Editing a helical minibinder against a cyanobacterial DUF2726 protein

The binder covers a patch at the C-terminal end of its target, a DUF2726 domain-containing protein from Cyanobacteriota. The patch takes in one face of a helix, a neighbouring strand and nearby loops, and it mixes greasy side chains with charged ones. The binder, 75 residues long, lays its first two helices against it.

Target sequence: MSYAYNSEEFDFNSENDFIPNFENGEIINELEMIVMEIVEMILGDRFRYCPQVPLGVICSHSVGWLPNEIWKFWVNSRVDIALMKRGFKASRNAKLVIECQSHYHDSLEAQVRDRKKAKLLEKVGVPLIYVRSVETDRRFYRFYTPDANRDIFYNIINQDGRTELETFLTAIVTL

Starting binder: DEQALIKALLRILAKQVKAAEENPAYKREARRLLEEYMDVRRDPDDPDAIRKYRRLLRKFERYLRFIEREQAAAQ

Computed backbone of the complex, before any changes:
Amino acid sequence: MSYAYNSEEFDFNSENDFIPNFENGEIINELEMIVMEIVEMILGDRFRYCPQVPLGVICSHSVGWLPNEIWKFWVNSRVDIALMKRGFKASRNAKLVIECQSHYHDSLEAQVRDRKKAKLLEKVGVPLIYVRSVETDRRFYRFYTPDANRDIFYNIINQDGRTELETFLTAIVTL
Amino acid sequence: DEQALIKALLRILAKQVKAAEENPAYKREARRLLEEYMDVRRDPDDPDAIRKYRRLLRKFERYLRFIEREQAAAQ
């Protein structure tokens, strides 16, 4: 009796015509792309943006053990956008994290994950800003902090709106 | 009006942030003022918003004058 299959390795050496197709996927979604364009426009002379950064890189842990739940969350989570200062001699730490949020973040489960992420970023002193689009007016985007239930709306098409956003984000990073 | 007050506050905030980049001693109070600004902004339907923004603008202006006075004395 022969083996019917071997499940230990995907078919990298297979000549089988029925292997699953792979396609080149998108790194980021539309909201993330828009936010990165805005951030580059207003902060790009001072900061580099880094998409899809593992939380474990931003929130470093060098000692002992972590409770299993925290460890799994820390290892498996990412942030949408991290900013670090430009310059060869500049620190390579994240100076700001921006999370692009959708309606899926309104579920209780997503809110718990968001709260855990916010808590870890707070512990290492990295500011966190959430961004949502405004369905009723695509000129505006909501920027808000984890502890806020308030809408801070910025018109990103308007120069005054972009200047106000730049001032706000610079204050968050600096202070 | 409300938008004019917000623009004035942000203009002063930018100056306080620049000062705090050069001298960290200014960070604590500037952060406190930023947090007060965010608190006023968090309730867009507050019927007292204009009064709160005007009061906050006086606080922002007072602290900026303090910073500028210290910077002048250091020269």
């Amino acid at each position: 009796m022969s083996y019917a299959y071997n499940s230990e390795e995907f078919d990298f050496n297979s000549e089988n015509d029925f292997i699953p197709n792979f396609e080149n996927g998108e790194i980021i979604n539309e909201l993330e792309m828009i936010v990165m364009e805005i951030v580059e426009m207003i902060l790009g002379d001072r900061f580099r943006y880094c998409p899809q950064v593992p939380l474990g890189v931003i929130c470093s842990h060098s000692v002992g053990w972590l409770p299993n739940e925290i460890w799994k969350f820390w290892v498996n989570s990412r942030v949408d956008i991290a900013l670090m200062k430009r310059g060869f001699k500049a620190s390579r730490n994240a100076k700001l994290v921006i999370e692009c949020q959708s309606h899926y973040h309104d579920s209780l489960e997503a809110q718990v994950r968001d709260r855990k992420k916010a808590k870890l970023l707070e512990k290492v002193g990295v500011p966190l800003i959430y961004v949502r689009s405004v369905e009723t007016d695509r000129r505006f985007y909501r920027f808000y902090t984890p502890d806020a239930n308030r809408d801070i709306f910025y018109n990103i098409i308007n120069q005054d709106g972009r200047t106000e956003l730049e001032t706000f984000l610079t204050a968050i990073v600096t202070l | 009006d409300e938008q004019a007050l917000i623009k004035a506050l942000l203009r002063i905030l930018a100056k306080q942030v620049k000062a705090a980049e050069e001298n960290p001693a200014y960070k604590r109070e500037a952060r406190r003022l930023l947090e007060e600004y965010m608190d006023v902004r968090r309730d867009p339907d507050d019927p007292d918003a204009i009064r709160k923004y005007r009061r906050l603008l006086r606080k922002f202006e007072r602290y900026l004058r303090f910073i500028e006075r210290e910077q002048a004395a250091a020269q």

Every structure and binding outcome here is computed, and none is measured. Each variant is built on the template, meaning the best design so far, and compared with it. Edits are always to the binder, and residues numbered above 75 belong to the target.

1. Would Lys7→Arg with Arg42→Leu be expected to mature affinity? Result: No, predicted affinity erodes sharply. In the template, Lys7 on helix 1 forms a salt bridge with the target's Asp160, and Arg42 on helix 2 rests against the target's Arg150. The variant has no reliable pose. Arginine keeps the charge at position 7, so the shorter, greasy leucine is the likelier culprit, though the edits are not separated.

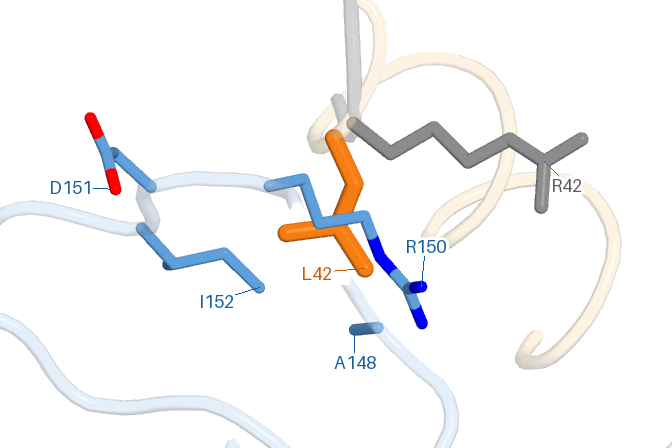
Arg42→Leu, overlaid on the template's pose near Ala148, Arg150, Asp151 and Ile152, with the old side chain gray, the new one orange and target residues blue. These views use one predicted model apiece and draw its polar contacts as dashes; only those that persist from model to model count as bonds in the text.

2. How does the Val17→Leu, Arg42→Met variant bind compared with the template? Result: It is predicted to bind far more weakly. Val17, on helix 1, sits against the target's Thr170, Ala171, Thr174 and Leu175. Leucine branches farther from the backbone and may fit differently, while methionine keeps much of Arg42's reach but none of its charge. With no dependable complex, either could be responsible.

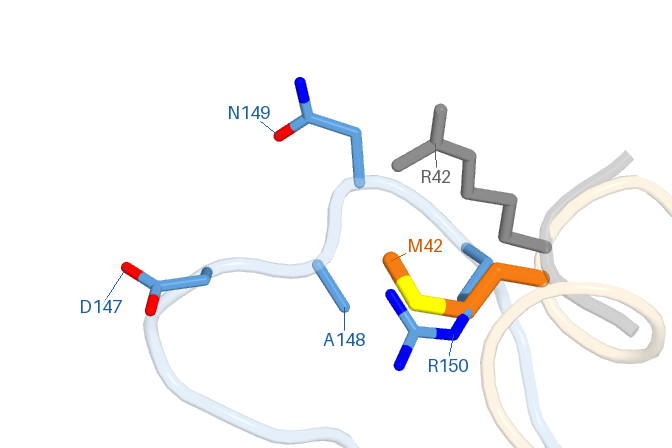
Arg42→Met, overlaid on the template's pose beside the target's Asp147, Ala148, Asn149 and Arg150.

3. Do Lys7→His, Leu13→Glu and Glu21→His make this a weaker binder? Result: Yes, much weaker in the prediction. These helix 1 positions originally meet Asp160, the Thr167 and Ala171 pair, and Thr174, respectively. The variant finds no settled placement. Mostly neutral histidine is a poor salt-bridge partner, and glutamate puts a charge where leucine offered nonpolar packing, so both are plausible costs.

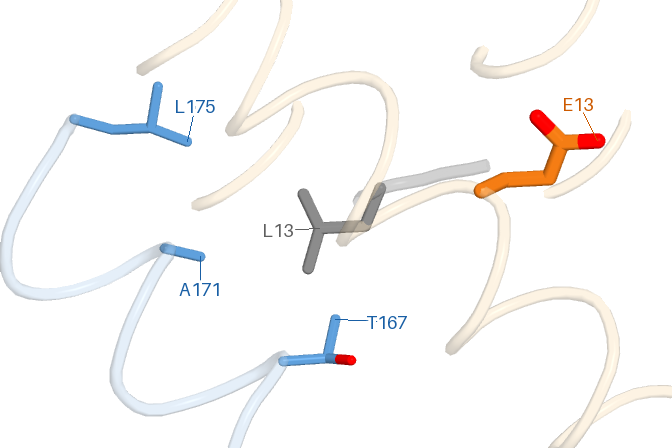
Leu13→Glu, overlaid on the template's pose near the target's Thr167, Ala171 and Leu175.

4. What happens to binding if Leu13→Lys and Arg42→Ala go in together? Result: Predicted binding decreases steeply. Lysine brings a charge to Leu13's contact with Thr167 and Ala171, and alanine is probably too short to reach Arg150. No pose can be trusted. Either charge at position 13 has now accompanied a large loss, as have three replacements of Arg42, but always alongside other edits.

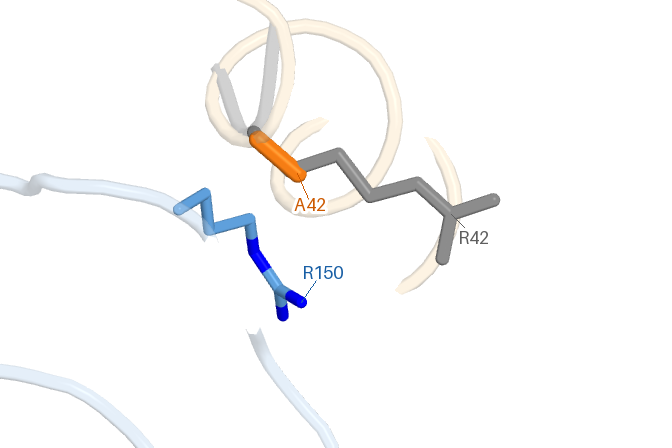
Arg42→Ala, overlaid on the template's pose next to the target's Arg150.

5. Does Val17→Ile with Met38→Leu improve or worsen binding? Result: The pair improves predicted binding. Ile17 keeps Ala171, Thr174 and Leu175 but lets go of Thr170, and Leu13 loses Ala171. On helix 2, Leu38 lies against the target's Phe168 as methionine did. These contacts do not explain the gain. Isoleucine retains valine's branching near the backbone and leucine is less flexible than methionine, so fit may matter. Both edits enter the template.

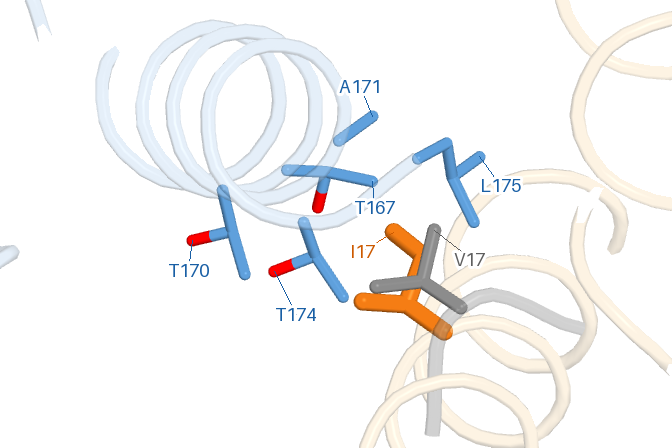
Val17→Ile beside the target's Thr167, Thr170, Ala171, Thr174 and Leu175.

6. Does binding drop with Arg31→Ile, Leu34→Ala and Glu35→Ala? Result: Yes, it is predicted to drop heavily. On helix 2, Arg31 lies against the target's last residue, Leu175, and hydrogen-bonds to its backbone. Leu34 covers Ala171, while Glu35 has no lasting partner. The variant's placement is uncertain, perhaps because isoleucine's side chain cannot make that hydrogen bond and alanine leaves a gap over Ala171.

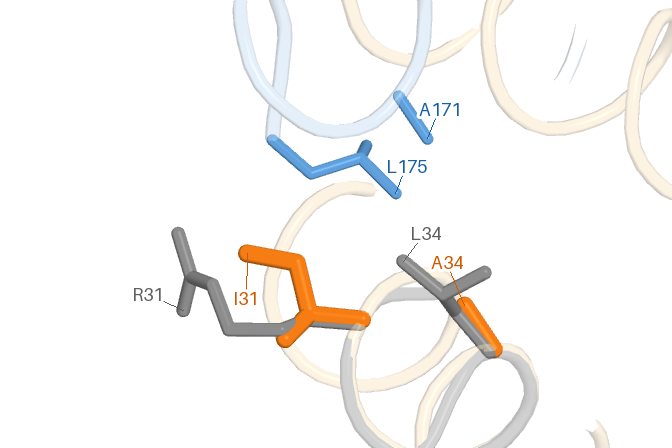
Arg31→Ile and Leu34→Ala, overlaid on the template's pose near the target's Ala171 and Leu175.

7. Would Tyr37→Glu with Asp39→Tyr count as an affinity-maturing change? Result: No, computed affinity falls a long way. Both sit on helix 2, where Tyr37 hydrogen-bonds to the target's Glu164 and Asp39 makes no consistent contact. No convincing complex emerges. Swapping a hydrogen-bond donor for a negative charge beside Glu164 could cause repulsion, although the bulky Tyr39 may also contribute.

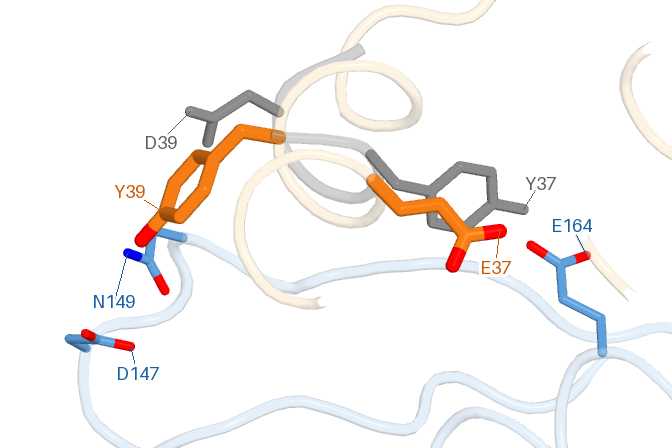
Asp39→Tyr and Tyr37→Glu, overlaid on the template's pose with the target's Asp147, Asn149 and Glu164.

8. How does the Lys27→Glu, Glu35→Val variant compare with the template? Result: It is expected to bind much more weakly. Lys27, on helix 2, hydrogen-bonds to the backbone of the target's Thr174, whereas Glu35 has no regular contact to lose. The pose becomes unreliable. Glutamate cannot replace lysine as a donor and may be repelled by the nearby chain end, and valine is less comfortable in a helix.

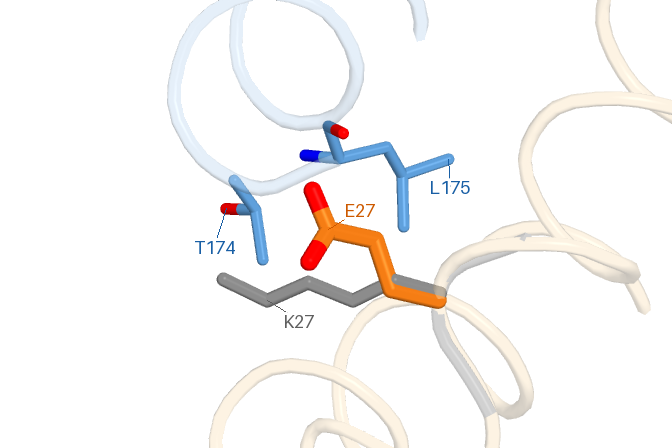
Lys27→Glu, overlaid on the template's pose near the target's Thr174 and Leu175.

9. Do Leu38→Met and Arg42→Gln weaken the binder? Result: Yes, the predicted weakening is large. Leu38 sits on Phe168, and Arg42 only grazes the target from Asn149 to Ile152. The variant has no well-defined pose. Methionine was compatible with a pose in the starting design, which casts suspicion on losing Arg42, although its light contacts do not explain so large an effect.

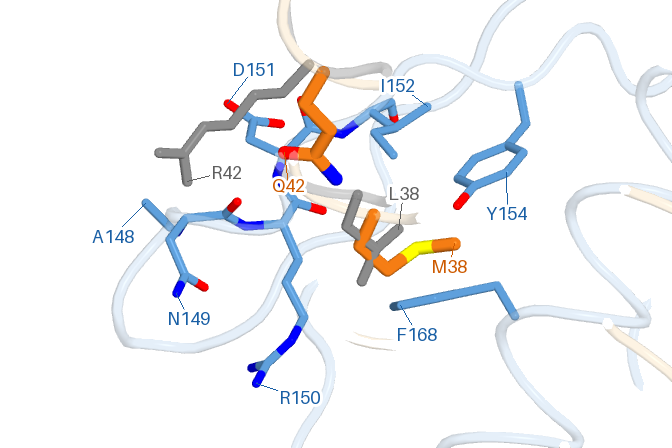
Arg42→Gln and Leu38→Met, overlaid on the template's pose near the target's Ala148 to Ile152, Tyr154 and Phe168.

10. What happens to binding on introducing Ala14→Ser and Asp43→Tyr? Result: Modelled binding increases. Neither original residue touches the target consistently. Ser14, on helix 1, now brushes Thr167, and Tyr43, in the loop after helix 2, settles against Arg150. Aromatic rings pair well with arginine's flat, charged tip, so tyrosine is a plausible source of the gain, though it is not tested alone. Both edits are carried forward.

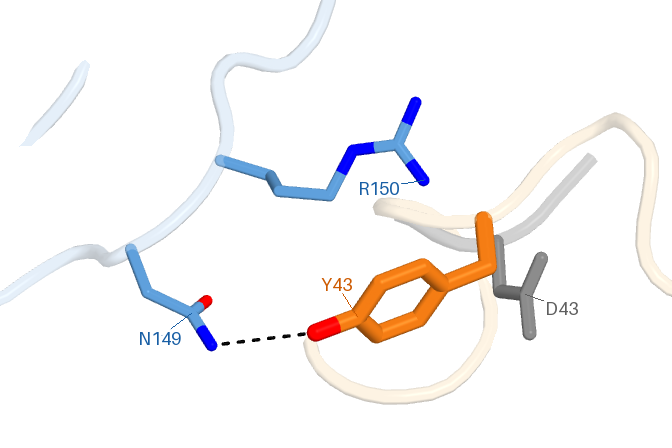
Asp43→Tyr beside the target's Asn149 and Arg150.

11. Do Asp1→Gly, Arg31→Val and Tyr43→Asn improve or worsen binding? Result: They worsen predicted binding greatly. Position 1, at the binder's tip, has no stable contact either way. Val31 still touches Leu175 but lacks arginine's hydrogen bond to the backbone, and Asn43 gives up tyrosine's contact with Arg150. The variant loosens its hold at both ends of the patch, and either loss could account for the decline.

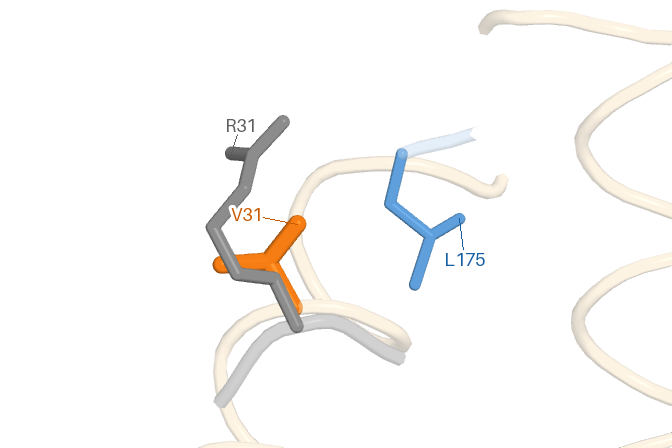
Arg31→Val next to the target's Leu175.

12. Does binding drop in the Lys7→Arg, Ala30→Thr, Glu35→Asp variant? Result: No, it climbs in the prediction. Arg7 keeps the salt bridge to Asp160, Thr30 on helix 2 stays against Leu175, and Asp35 forms a salt bridge with Arg150 that glutamate did not. Elsewhere, Gln3 reaches Asp160, Lys27 takes up a contact with Leu175 as Ile17 loses one, and Arg42 trades Arg150 for a hydrogen bond to Ala148's backbone. The new charge pair may help, but credit cannot be divided. All three edits join the template, which also suggests Arg7 was not the problem in variant 1.

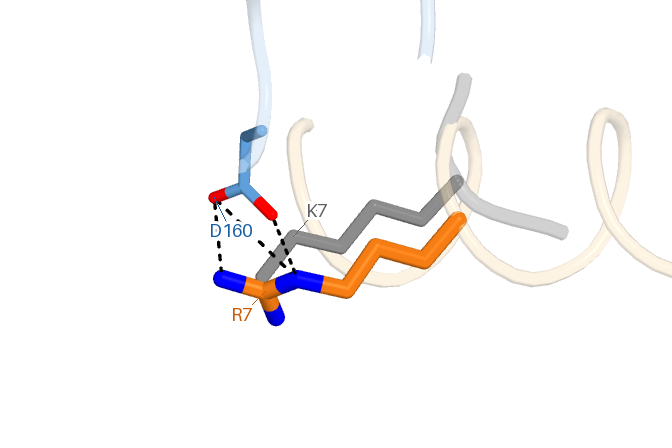
Lys7→Arg beside the target's Asp160.

13. Would Ile17→Val, Leu38→Glu and Arg41→Trp mature affinity? Result: No, predicted affinity erodes badly. Ile17 covers Ala171 and Thr174, and Leu38 now nestles among Arg150, Ile152 and Phe168. Arg41, on helix 2, lies against Ile152, hydrogen-bonds to Phe153's backbone and forms a salt bridge with Glu164. No credible pose remains. Valine was tolerated at the start, so a charge in the greasy site or loss of Arg41's network seems more likely to blame.

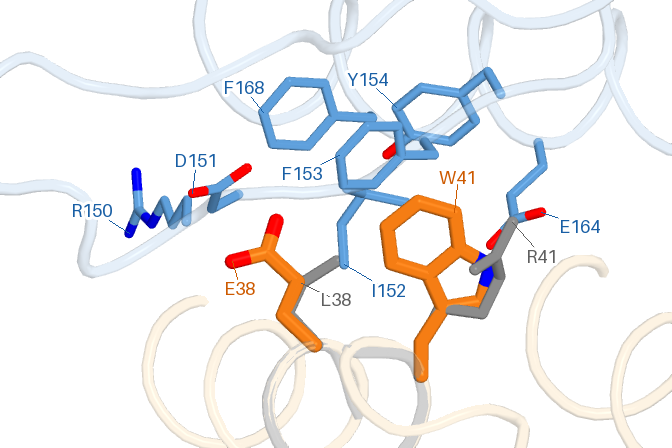
Arg41→Trp and Leu38→Glu, overlaid on the template's pose near the target's Arg150 to Tyr154, Glu164 and Phe168.

14. How does the Arg7→Lys, Arg11→Lys, Leu38→Gln variant bind relative to the template? Result: Far more weakly, by prediction. Lysine has already bridged to Asp160 in earlier designs, and Arg11 on helix 1 has no steady partner. The variant cannot be placed reliably. Suspicion falls on Gln38, whose polar amide would be a poor match for Ile152 and Phe168 even without a charge.

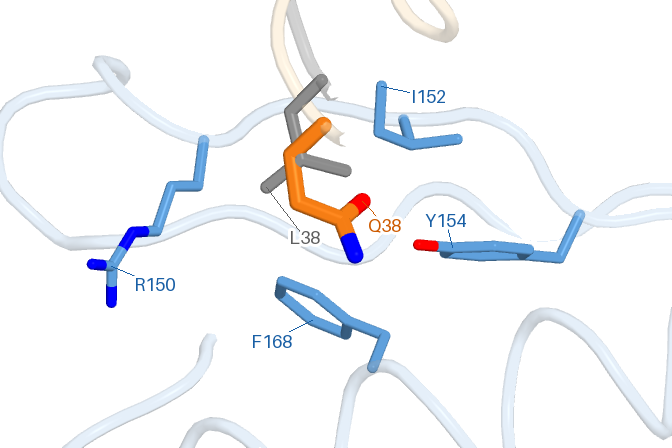
Leu38→Gln, overlaid on the template's pose near the target's Arg150, Ile152, Tyr154 and Phe168.

15. Do Thr30→Val and Arg41→Ala make a weaker binder? Result: Yes, one predicted to be much weaker. Val30 keeps Leu175, but Ala41 holds none of arginine's contacts with Ile152, Phe153 and Glu164. Gln3 and Arg7 also release Asp160, and Leu34 leaves Ala171. New contacts from Leu10 to Thr163, Ile17 to Thr170 and Glu21 to the target's Arg46 do not compensate. Arg41 may help anchor the whole pose.

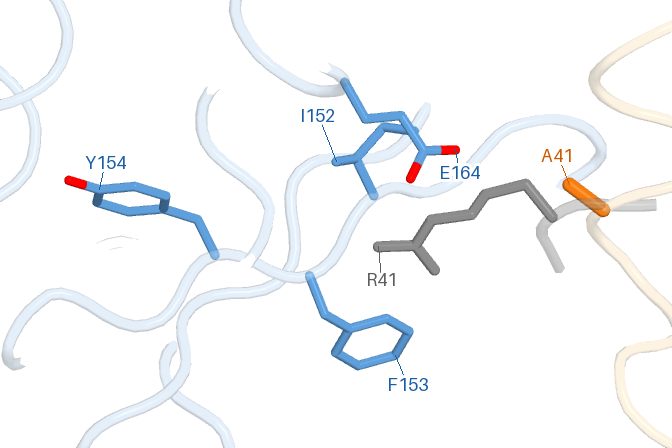
Arg41→Ala near the target's Ile152, Phe153, Tyr154 and Glu164.

16. What happens to binding with Gln3→Arg and Thr30→Leu? Result: Predicted binding stays about where it is. Arg3, early in helix 1, turns glutamine's contact with Asp160 into a salt bridge, and Leu30 touches Leu175 as threonine did. Arg7 already pairs with Asp160 in the template, so another positive charge may add little. The template is unchanged.

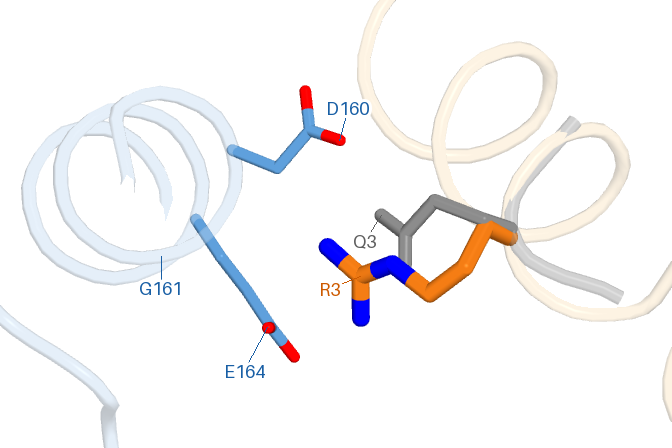
Gln3→Arg near the target's Asp160, Gly161 and Glu164.

The best design overall is variant 12, which carries Lys7→Arg, Ala14→Ser, Val17→Ile, Ala30→Thr, Glu35→Asp, Met38→Leu and Asp43→Tyr. It is predicted to bind far better than the starting design, with a confidently modelled interface.

Final binder: DEQALIRALLRILSKQIKAAEENPAYKRETRRLLDEYLDVRRYPDDPDAIRKYRRLLRKFERYLRFIEREQAAAQ

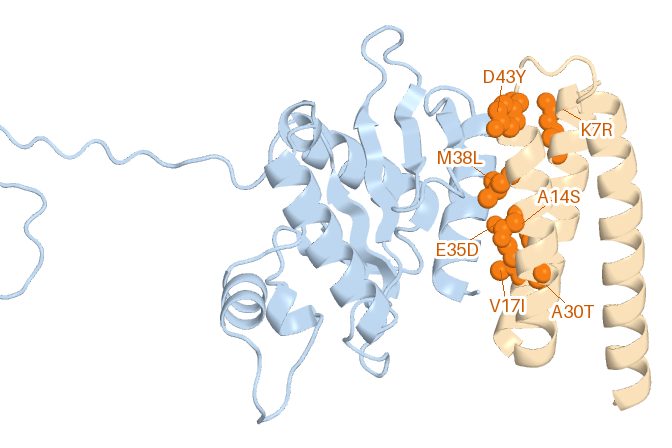
The whole final complex, with the target pale blue, the binder pale orange and side chains that differ from the start as orange spheres.

What does this target want? With the caveat that edits always came in groups, the predictions favor a nonpolar centre: the binder's Leu10, Leu13, Ile17 and Leu34 along the target's helix, and Leu38 against Ile152 and Phe168.

Around that centre, they favor matched polar partners. A positive residue at position 7 meets Asp160, Tyr37 and Arg41 engage Glu164, and Asp35 pairs with Arg150, a target residue that Tyr43 also reached when introduced. Lys27, Arg31, Arg41 and Arg42 hydrogen-bond to the target's backbone, which calls for long donor side chains. Positions 3 and 30 appear more forgiving.

The predictions argue against charge at position 13, polar residues at 38, shrinking Leu34, and acids at 27 or 37. They also favor leaving Arg31, Arg41 and Arg42 in place, since every variant that replaces one of them is predicted to bind far more weakly.